Engineer: The target is PTS glucose/sucrose transporter subunit IIB from Streptomycetaceae: MASKAEKIVAGLGGLDNIEEVEGCITRLRTEVVDPSLVDEAALKAAGAHGVVKMGTAIQVVIGTDADPIAAEIEDLM

The starting nanobody, numbered sequentially along its chain, is: QVQLVETGGGLVQPGGSLRLSCTASGFRFIFYILNWVRQAPGKGLEWLSRIGPGEGGTKYADSVKGRFTISRDNAKNTLYLQMNSLQPDDTAVYFCARGVGPPSGSEGAFKSWGQGTQVTVSS

Structure prediction before any mutation:
Amino acid sequence: MASKAEKIVAGLGGLDNIEEVEGCITRLRTEVVDPSLVDEAALKAAGAHGVVKMGTAIQVVIGTDADPIAAEIEDLM
Amino acid sequence: QVQLVETGGGLVQPGGSLRLSCTASGFRFIFYILNWVRQAPGKGLEWLSRIGPGEGGTKYADSVKGRFTISRDNAKNTLYLQMNSLQPDDTAVYFCARGVGPPSGSEGAFKSWGQGTQVTVSS
Repeated sequence: MASKAEKIVAGLGGLDNIEEVEGCITRLRTEVVDPSLVDEAALKAAGAHGVVKMGTAIQVVIGTDADPIAAEIEDLM
Repeated sequence: QVQLVETGGGLVQPGGSLRLSCTASGFRFIFYILNWVRQAPGKGLEWLSRIGPGEGGTKYADSVKGRFTISRDNAKNTLYLQMNSLQPDDTAVYFCARGVGPPSGSEGAFKSWGQGTQVTVSS
């Protein structure tokens, strides 16, 4: 079964679409190559409470597990 | 090392069908966008289709929409292209490619390519 981190990677458009990721309290702060590949419905299904798009900067509000999830994503990279 | 190997090309008659396969190794297949691209003799690269990571959504170029179907088998690390209703101008070398691809950029954004498989449509 896909982990929460793996589901979030898919919702962000896969590992080639993710340039940077870091945890910030309840948010993943990400930089992506193509924001049109970000699937908000998939991110919400993965447990995100919200998604904020500001150009190529994508913030995913996921809750207090943001830091460990960011670390898991970095390990996949 | 990243490898993509296309198979399934060959000679078919107009109206025929082929299924291409692309076997991937050296990367975590399920996490990546995968693409089919072709190059006809004497022409540039033409992006055909992409499939998102996981069981992700598909997109197609208008030239193949309705005739070609992209799919992936993540357990086998294999990408497929089912090509139906083939015509002579579908003759090309077909490549699978890893990367974000043209809807947001150029074909030069692909990170990895296979060596290609030849499809020839001729009576």

Analyst: All structures and outcomes here are computed, and none comes from a measurement.

Engineer: Binder P102, in CDR3, has no steady target contact. How does P102R compare with the starting design in affinity?

Analyst: It is predicted to outperform it and becomes the template, the design we build on. R102 finds no steady partner either, and binder S104 stops packing against target D34, so the contacts don't explain the gain.

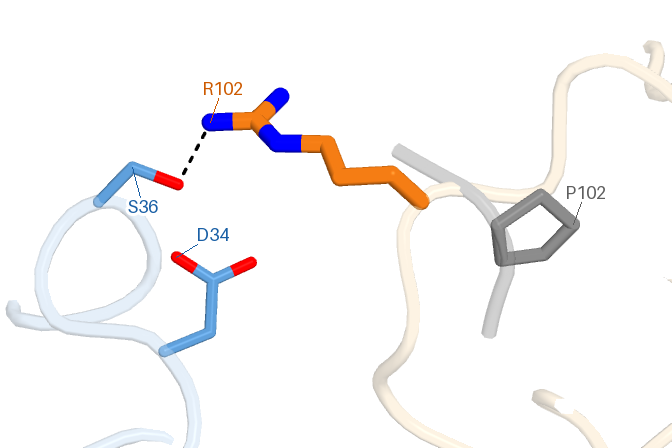
P102R near target D34 and S36, with the old side chain gray, the new one orange and target residues blue. Dashes in these pictures mark polar contacts in a single prediction; the text goes by what most predictions agree on, which may be fewer bonds.

Engineer: G54, in CDR2, also lacks a steady contact. Does G54T make this a weaker binder?

Analyst: Stronger, in fact, by prediction, so it stays. T54 rests against target A10, D39 and A42 and hydrogen-bonds to D39, while binder R50 gains polar links to target D34 and S36. Threonine's methyl and hydroxyl probably suit this mixed patch, outweighing losses such as binder R98's salt bridge to target D16.

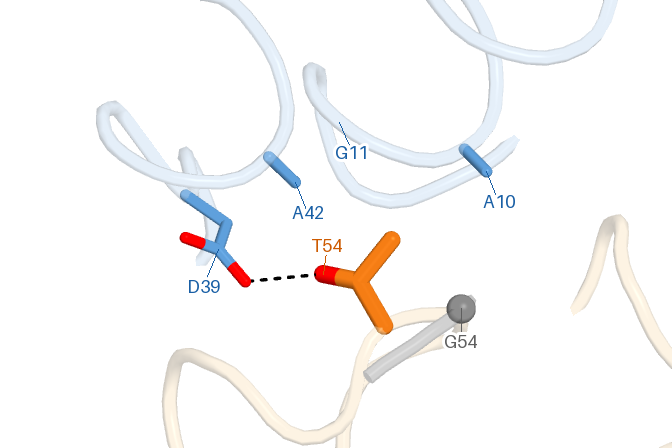
G54T beside target A10, G11, D39 and A42, with the old binder overlaid on the new pose.

Engineer: In CDR1, I30 grazes target A10 and I33 lies against target L37. With I30S+I33T, would binding get stronger?

Analyst: Yes, predicted binding gets much stronger, and both join the template. S30 remains peripheral, while T33 keeps L37 and hydrogen-bonds to the backbone of target G13. That bond is a plausible cause, though the substitutions aren't separated.

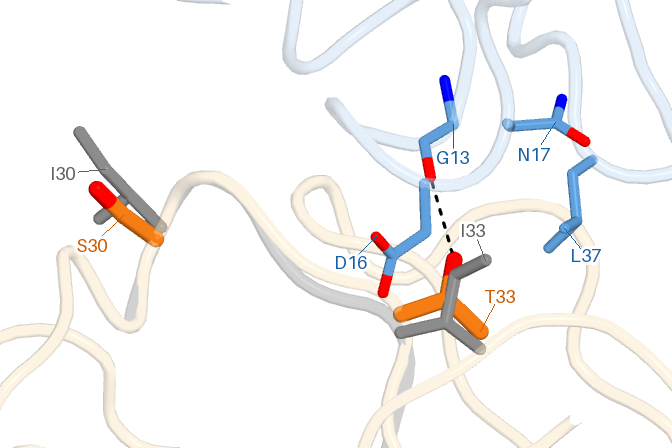
I30S+I33T with target G13, D16, N17 and L37.

Engineer: G57, in CDR2, brushes target S36 and L37. How does G57S compare with the template?

Analyst: Its predicted affinity falls far short, so it is dropped. S57 only skims target L37 and D39, which doesn't explain so large a loss.

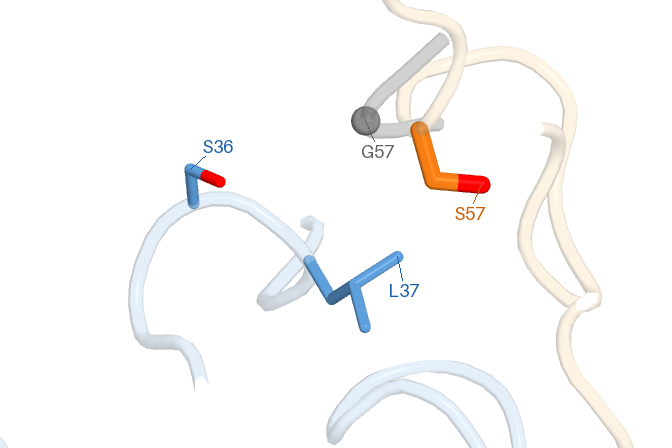
G57S near target S36 and L37.

Engineer: F31, in CDR1, contacts target E6, L15 and L76, and its backbone hydrogen-bonds to that of L15. Does F31L weaken binding?

Analyst: No, it is predicted to strengthen it, and is kept. L31 retains E6, L15 and the backbone bond, trading L76 for target V9. The smaller, branched side chain may fit this largely nonpolar patch better.

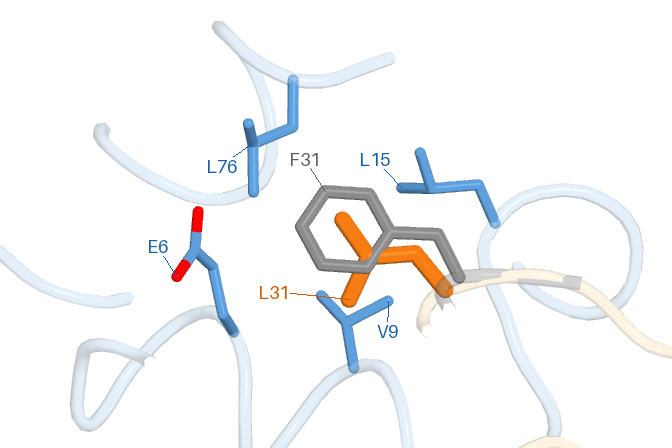
F31L among target E6, V9, L15 and L76.

Engineer: G56, in CDR2, just reaches target L37 and D39. If the binder carried G56F, would it bind more strongly?

Analyst: No, modelled binding stays about the same, so G56 remains. The ring lies across target L37, V38 and D39, but covering more surface here apparently brings no net benefit.

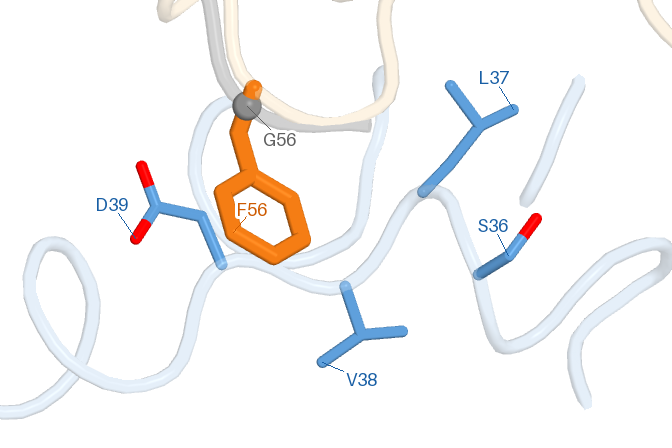
G56F beside target S36, L37, V38 and D39.

Engineer: Binder G57 skirts target S36 and L37, while G101 and E107 in CDR3 have no stable partners. How does G57P+G101L+E107L compare?

Analyst: It outperforms the template in predicted affinity and replaces it. P57 sits against L37, L101 grazes target V33, and L107 has no lasting contact. Binder R102 now leans on V33 too. Proline may stiffen CDR2 in a useful shape, but no single substitution can take the credit.

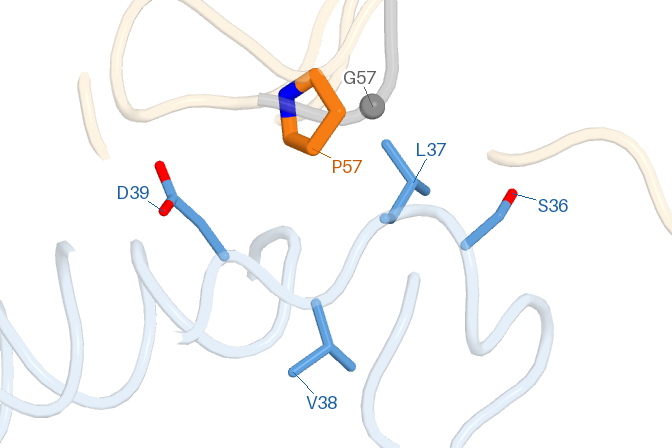
G57P with target S36, L37, V38 and D39.

Engineer: Binder T33 bonds to target G13 and touches L37. R50, in CDR2, forms a salt bridge with target D34, hydrogen-bonds to S36 and also touches L37. Does T33Y+R50F make a weaker binder?

Analyst: Yes, far weaker in the prediction, and the template stands. Y33 meets G13 and L37 without the hydrogen bond, F50 has no steady contact, and binder T54 loses its hold on target A10, D39 and A42. The rings probably cannot replace these directional polar interactions.

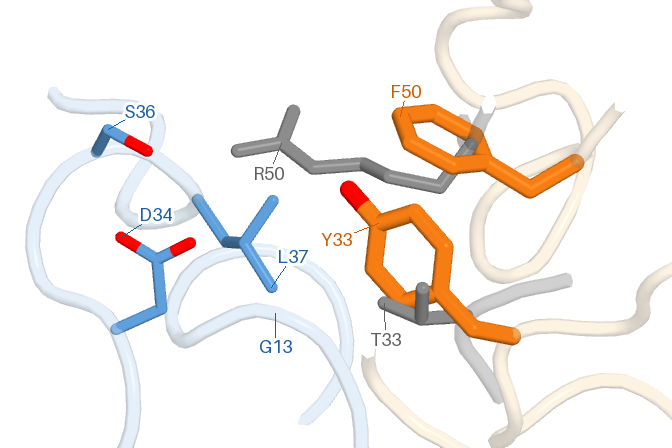
T33Y+R50F with target G13, D34, S36 and L37.

Engineer: R28, in CDR1, forms a salt bridge with target E6. Would R28K strengthen binding?

Analyst: No, computed binding is about the same, so R28 stays. Lysine preserves the positive charge and the bridge, which makes this a conservative exchange.

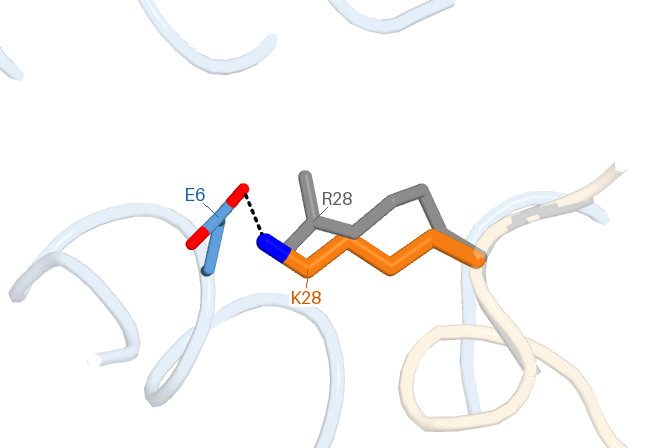
R28K near target E6.

Engineer: Binder T33 engages target G13 and L37, and G99 in CDR3 lightly touches target D16. How does T33A+G99Y compare?

Analyst: It is predicted to fall far short of the template and is discarded. A33 keeps L37 but cannot bond to G13, and Y99 hardly engages D16. Binder R102 also loses a salt bridge that it makes to target E19 in the template. The missing hydroxyl, the added bulk or both could be responsible.

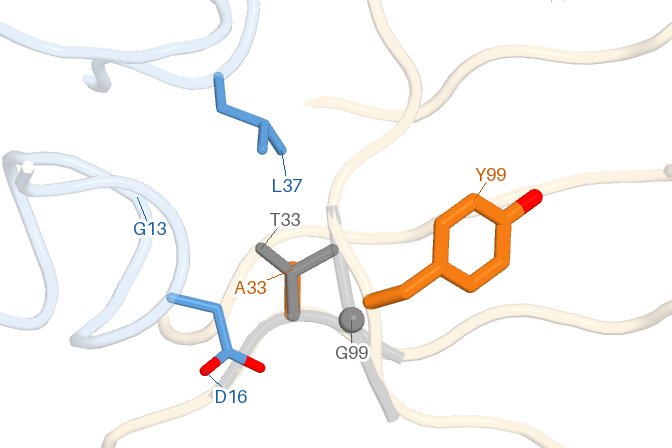
T33A+G99Y with target G13, D16 and L37.

Engineer: Does R28H, which replaces the binder arginine paired with target E6, weaken binding?

Analyst: It is not weaker, just about equivalent by prediction, and the template is unchanged. H28 scarcely reaches E6, suggesting that the salt bridge contributes little.

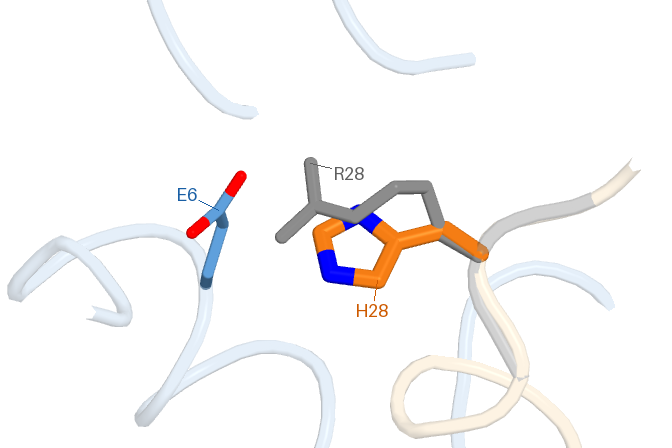
R28H near target E6.

Engineer: Y32, in CDR1, rests on target L15 and D16. Binder T54 touches target A10 and A42 and bonds to D39. Would Y32F+T54I bind more strongly?

Analyst: No, expected binding weakens instead, so neither is kept. F32 preserves the tyrosine's contacts, but I54 holds only A10, and binder T33 and P57 slip off target L37. Losing the hydroxyl at 54 is a likely cause, though Y32F may contribute.

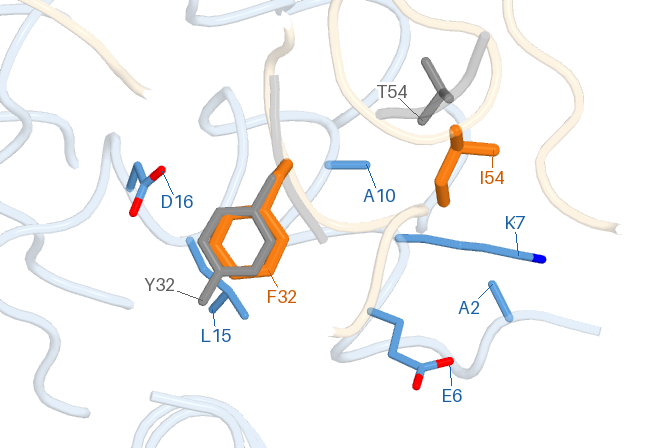
Y32F+T54I with target A2, E6, K7, A10, L15 and D16, the old binder overlaid on the new pose.

Engineer: Binder T33 holds target G13 and L37, while binder R102 pairs with target E19 and touches V33. How does T33I+R102L compare?

Analyst: It falls short in predicted affinity and is set aside. I33 contacts target G13, N17 and L37 without a hydrogen bond, and L102 has no stable partner. Nonpolar packing seems a poor substitute for the lost polar links, although their shares are unresolved.

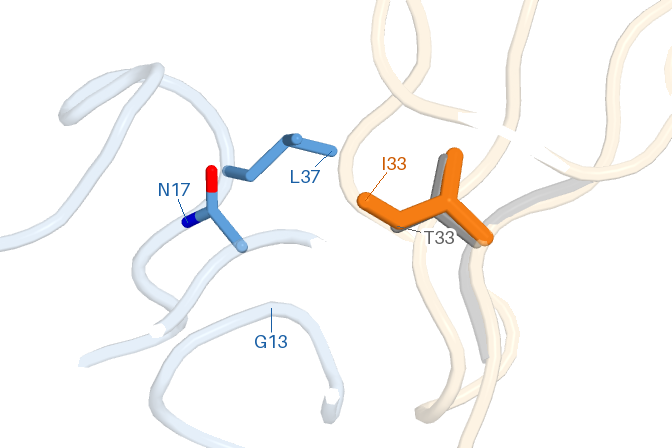
T33I among target G13, N17 and L37.

Engineer: S104, in CDR3, now has no consistent target contact. Does S104P weaken the binder?

Analyst: No, predicted binding is roughly equivalent, and S104 stays. Proline doesn't engage the target either, which probably accounts for the tolerance.

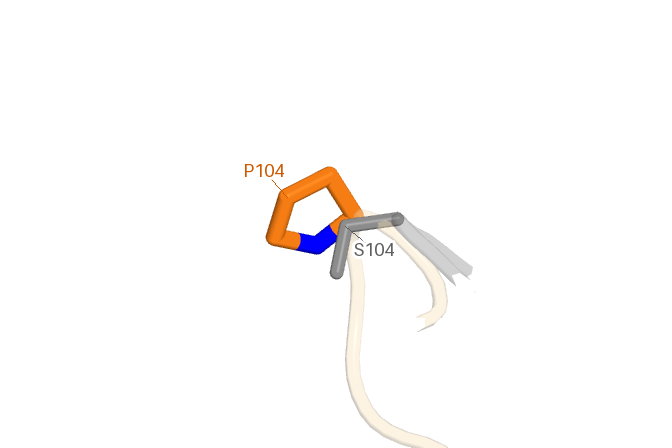
S104P, with no target residue close enough to be drawn.

Engineer: Binder T54 meets target A10, D39 and A42, binder P57 meets target L37, and binder R102 meets target E19 and V33. Would T54G+P57T+R102P strengthen binding?

Analyst: No, it is predicted to weaken it, so the template holds. T57 keeps L37, but G54 and P102 make only glancing contacts. A new backbone hydrogen bond from binder E55 to target D39 apparently cannot compensate. This fits the earlier gains from G54T and P102R, both undone here.

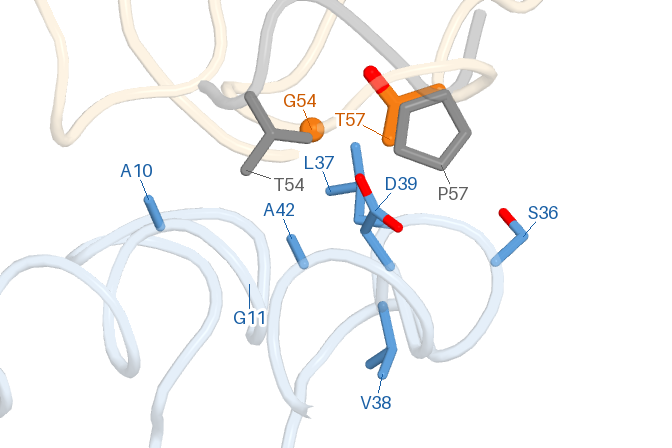
T54G+P57T with target A10, G11, S36, L37, V38, D39 and A42.

Engineer: Binder G99 sits just within reach of target D16. How does G99E compare with the template?

Analyst: Its computed affinity falls far short, and glycine stays. E99 puts a negative charge near D16, so repulsion is likely. Since the variant containing G99Y also fares badly, this position may have little tolerance for bulk as well.

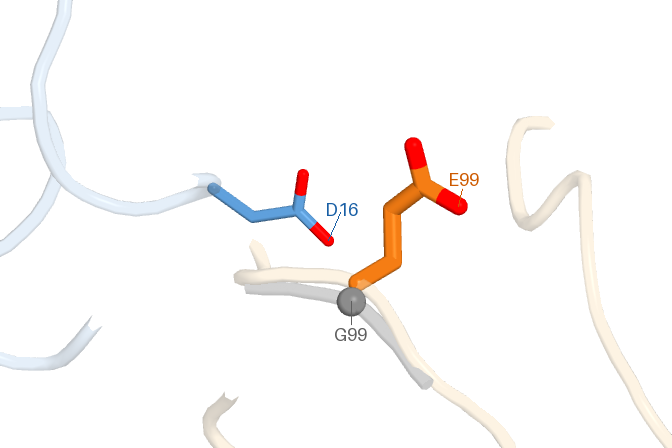
G99E near target D16.

Engineer: R28P removes the binder's positive charge opposite target E6. Does it make a weaker binder?

Analyst: No, it is modelled as about equivalent, and R28 is retained. P28 has no steady target contact. Together with the lysine and histidine variants, this suggests that the bridge is dispensable.

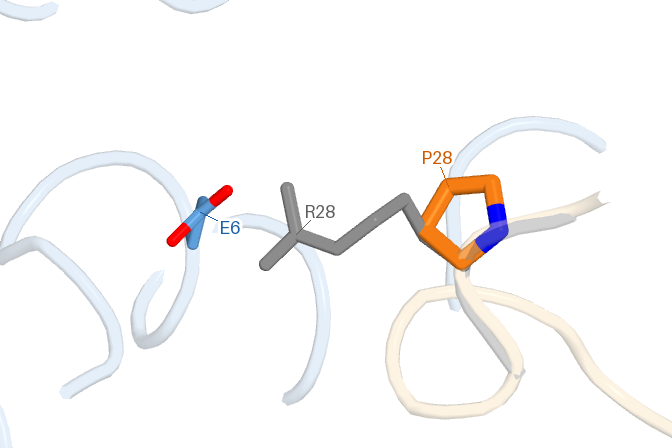
R28P near target E6.

Engineer: Which design is best overall?

Analyst: The one carrying I30S+F31L+I33T+G54T+G57P+G101L+P102R+E107L, which is predicted to bind far better than the start, with a confidently modelled interface. Its sequence is: QVQLVETGGGLVQPGGSLRLSCTASGFRFSLYTLNWVRQAPGKGLEWLSRIGPTEGPTKYADSVKGRFTISRDNAKNTLYLQMNSLQPDDTAVYFCARGVLRPSGSLGAFKSWGQGTQVTVSS

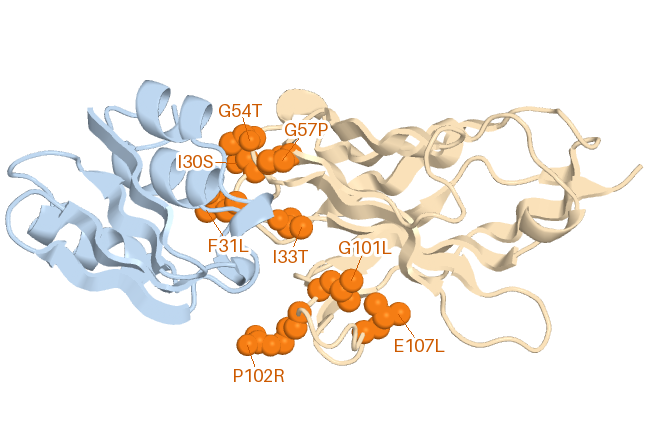
The final complex, with the target pale blue, the binder pale orange and side chains that differ from the start as orange spheres.

Engineer: What does this target want from a binder?

Analyst: The predictions favor compact side chains that combine packing with well-placed hydrogen bonds. In CDR1, that means leucine at 31 against target V9 and L15, and threonine at 33 reaching the backbone of target G13. In CDR2, they favor threonine at 54 for target A10, D39 and A42, with proline at 57 beside target L37, though the support for T33 and P57 comes from combined substitutions.

Binder arginines at 50, 98 and 102 face the target's acidic D34, D16 and E19, respectively. Binder Y32, P53 and V100 supply further packing, although their individual worth is untested.

The predictions disfavor serine at 57, glutamate at 99, and combinations that strip the hydroxyls from 33 or 54 or the arginines from 50 or 102. Glycine remains the safest choice at 99, while the substitutions at 28, 56 and 104 make little predicted difference.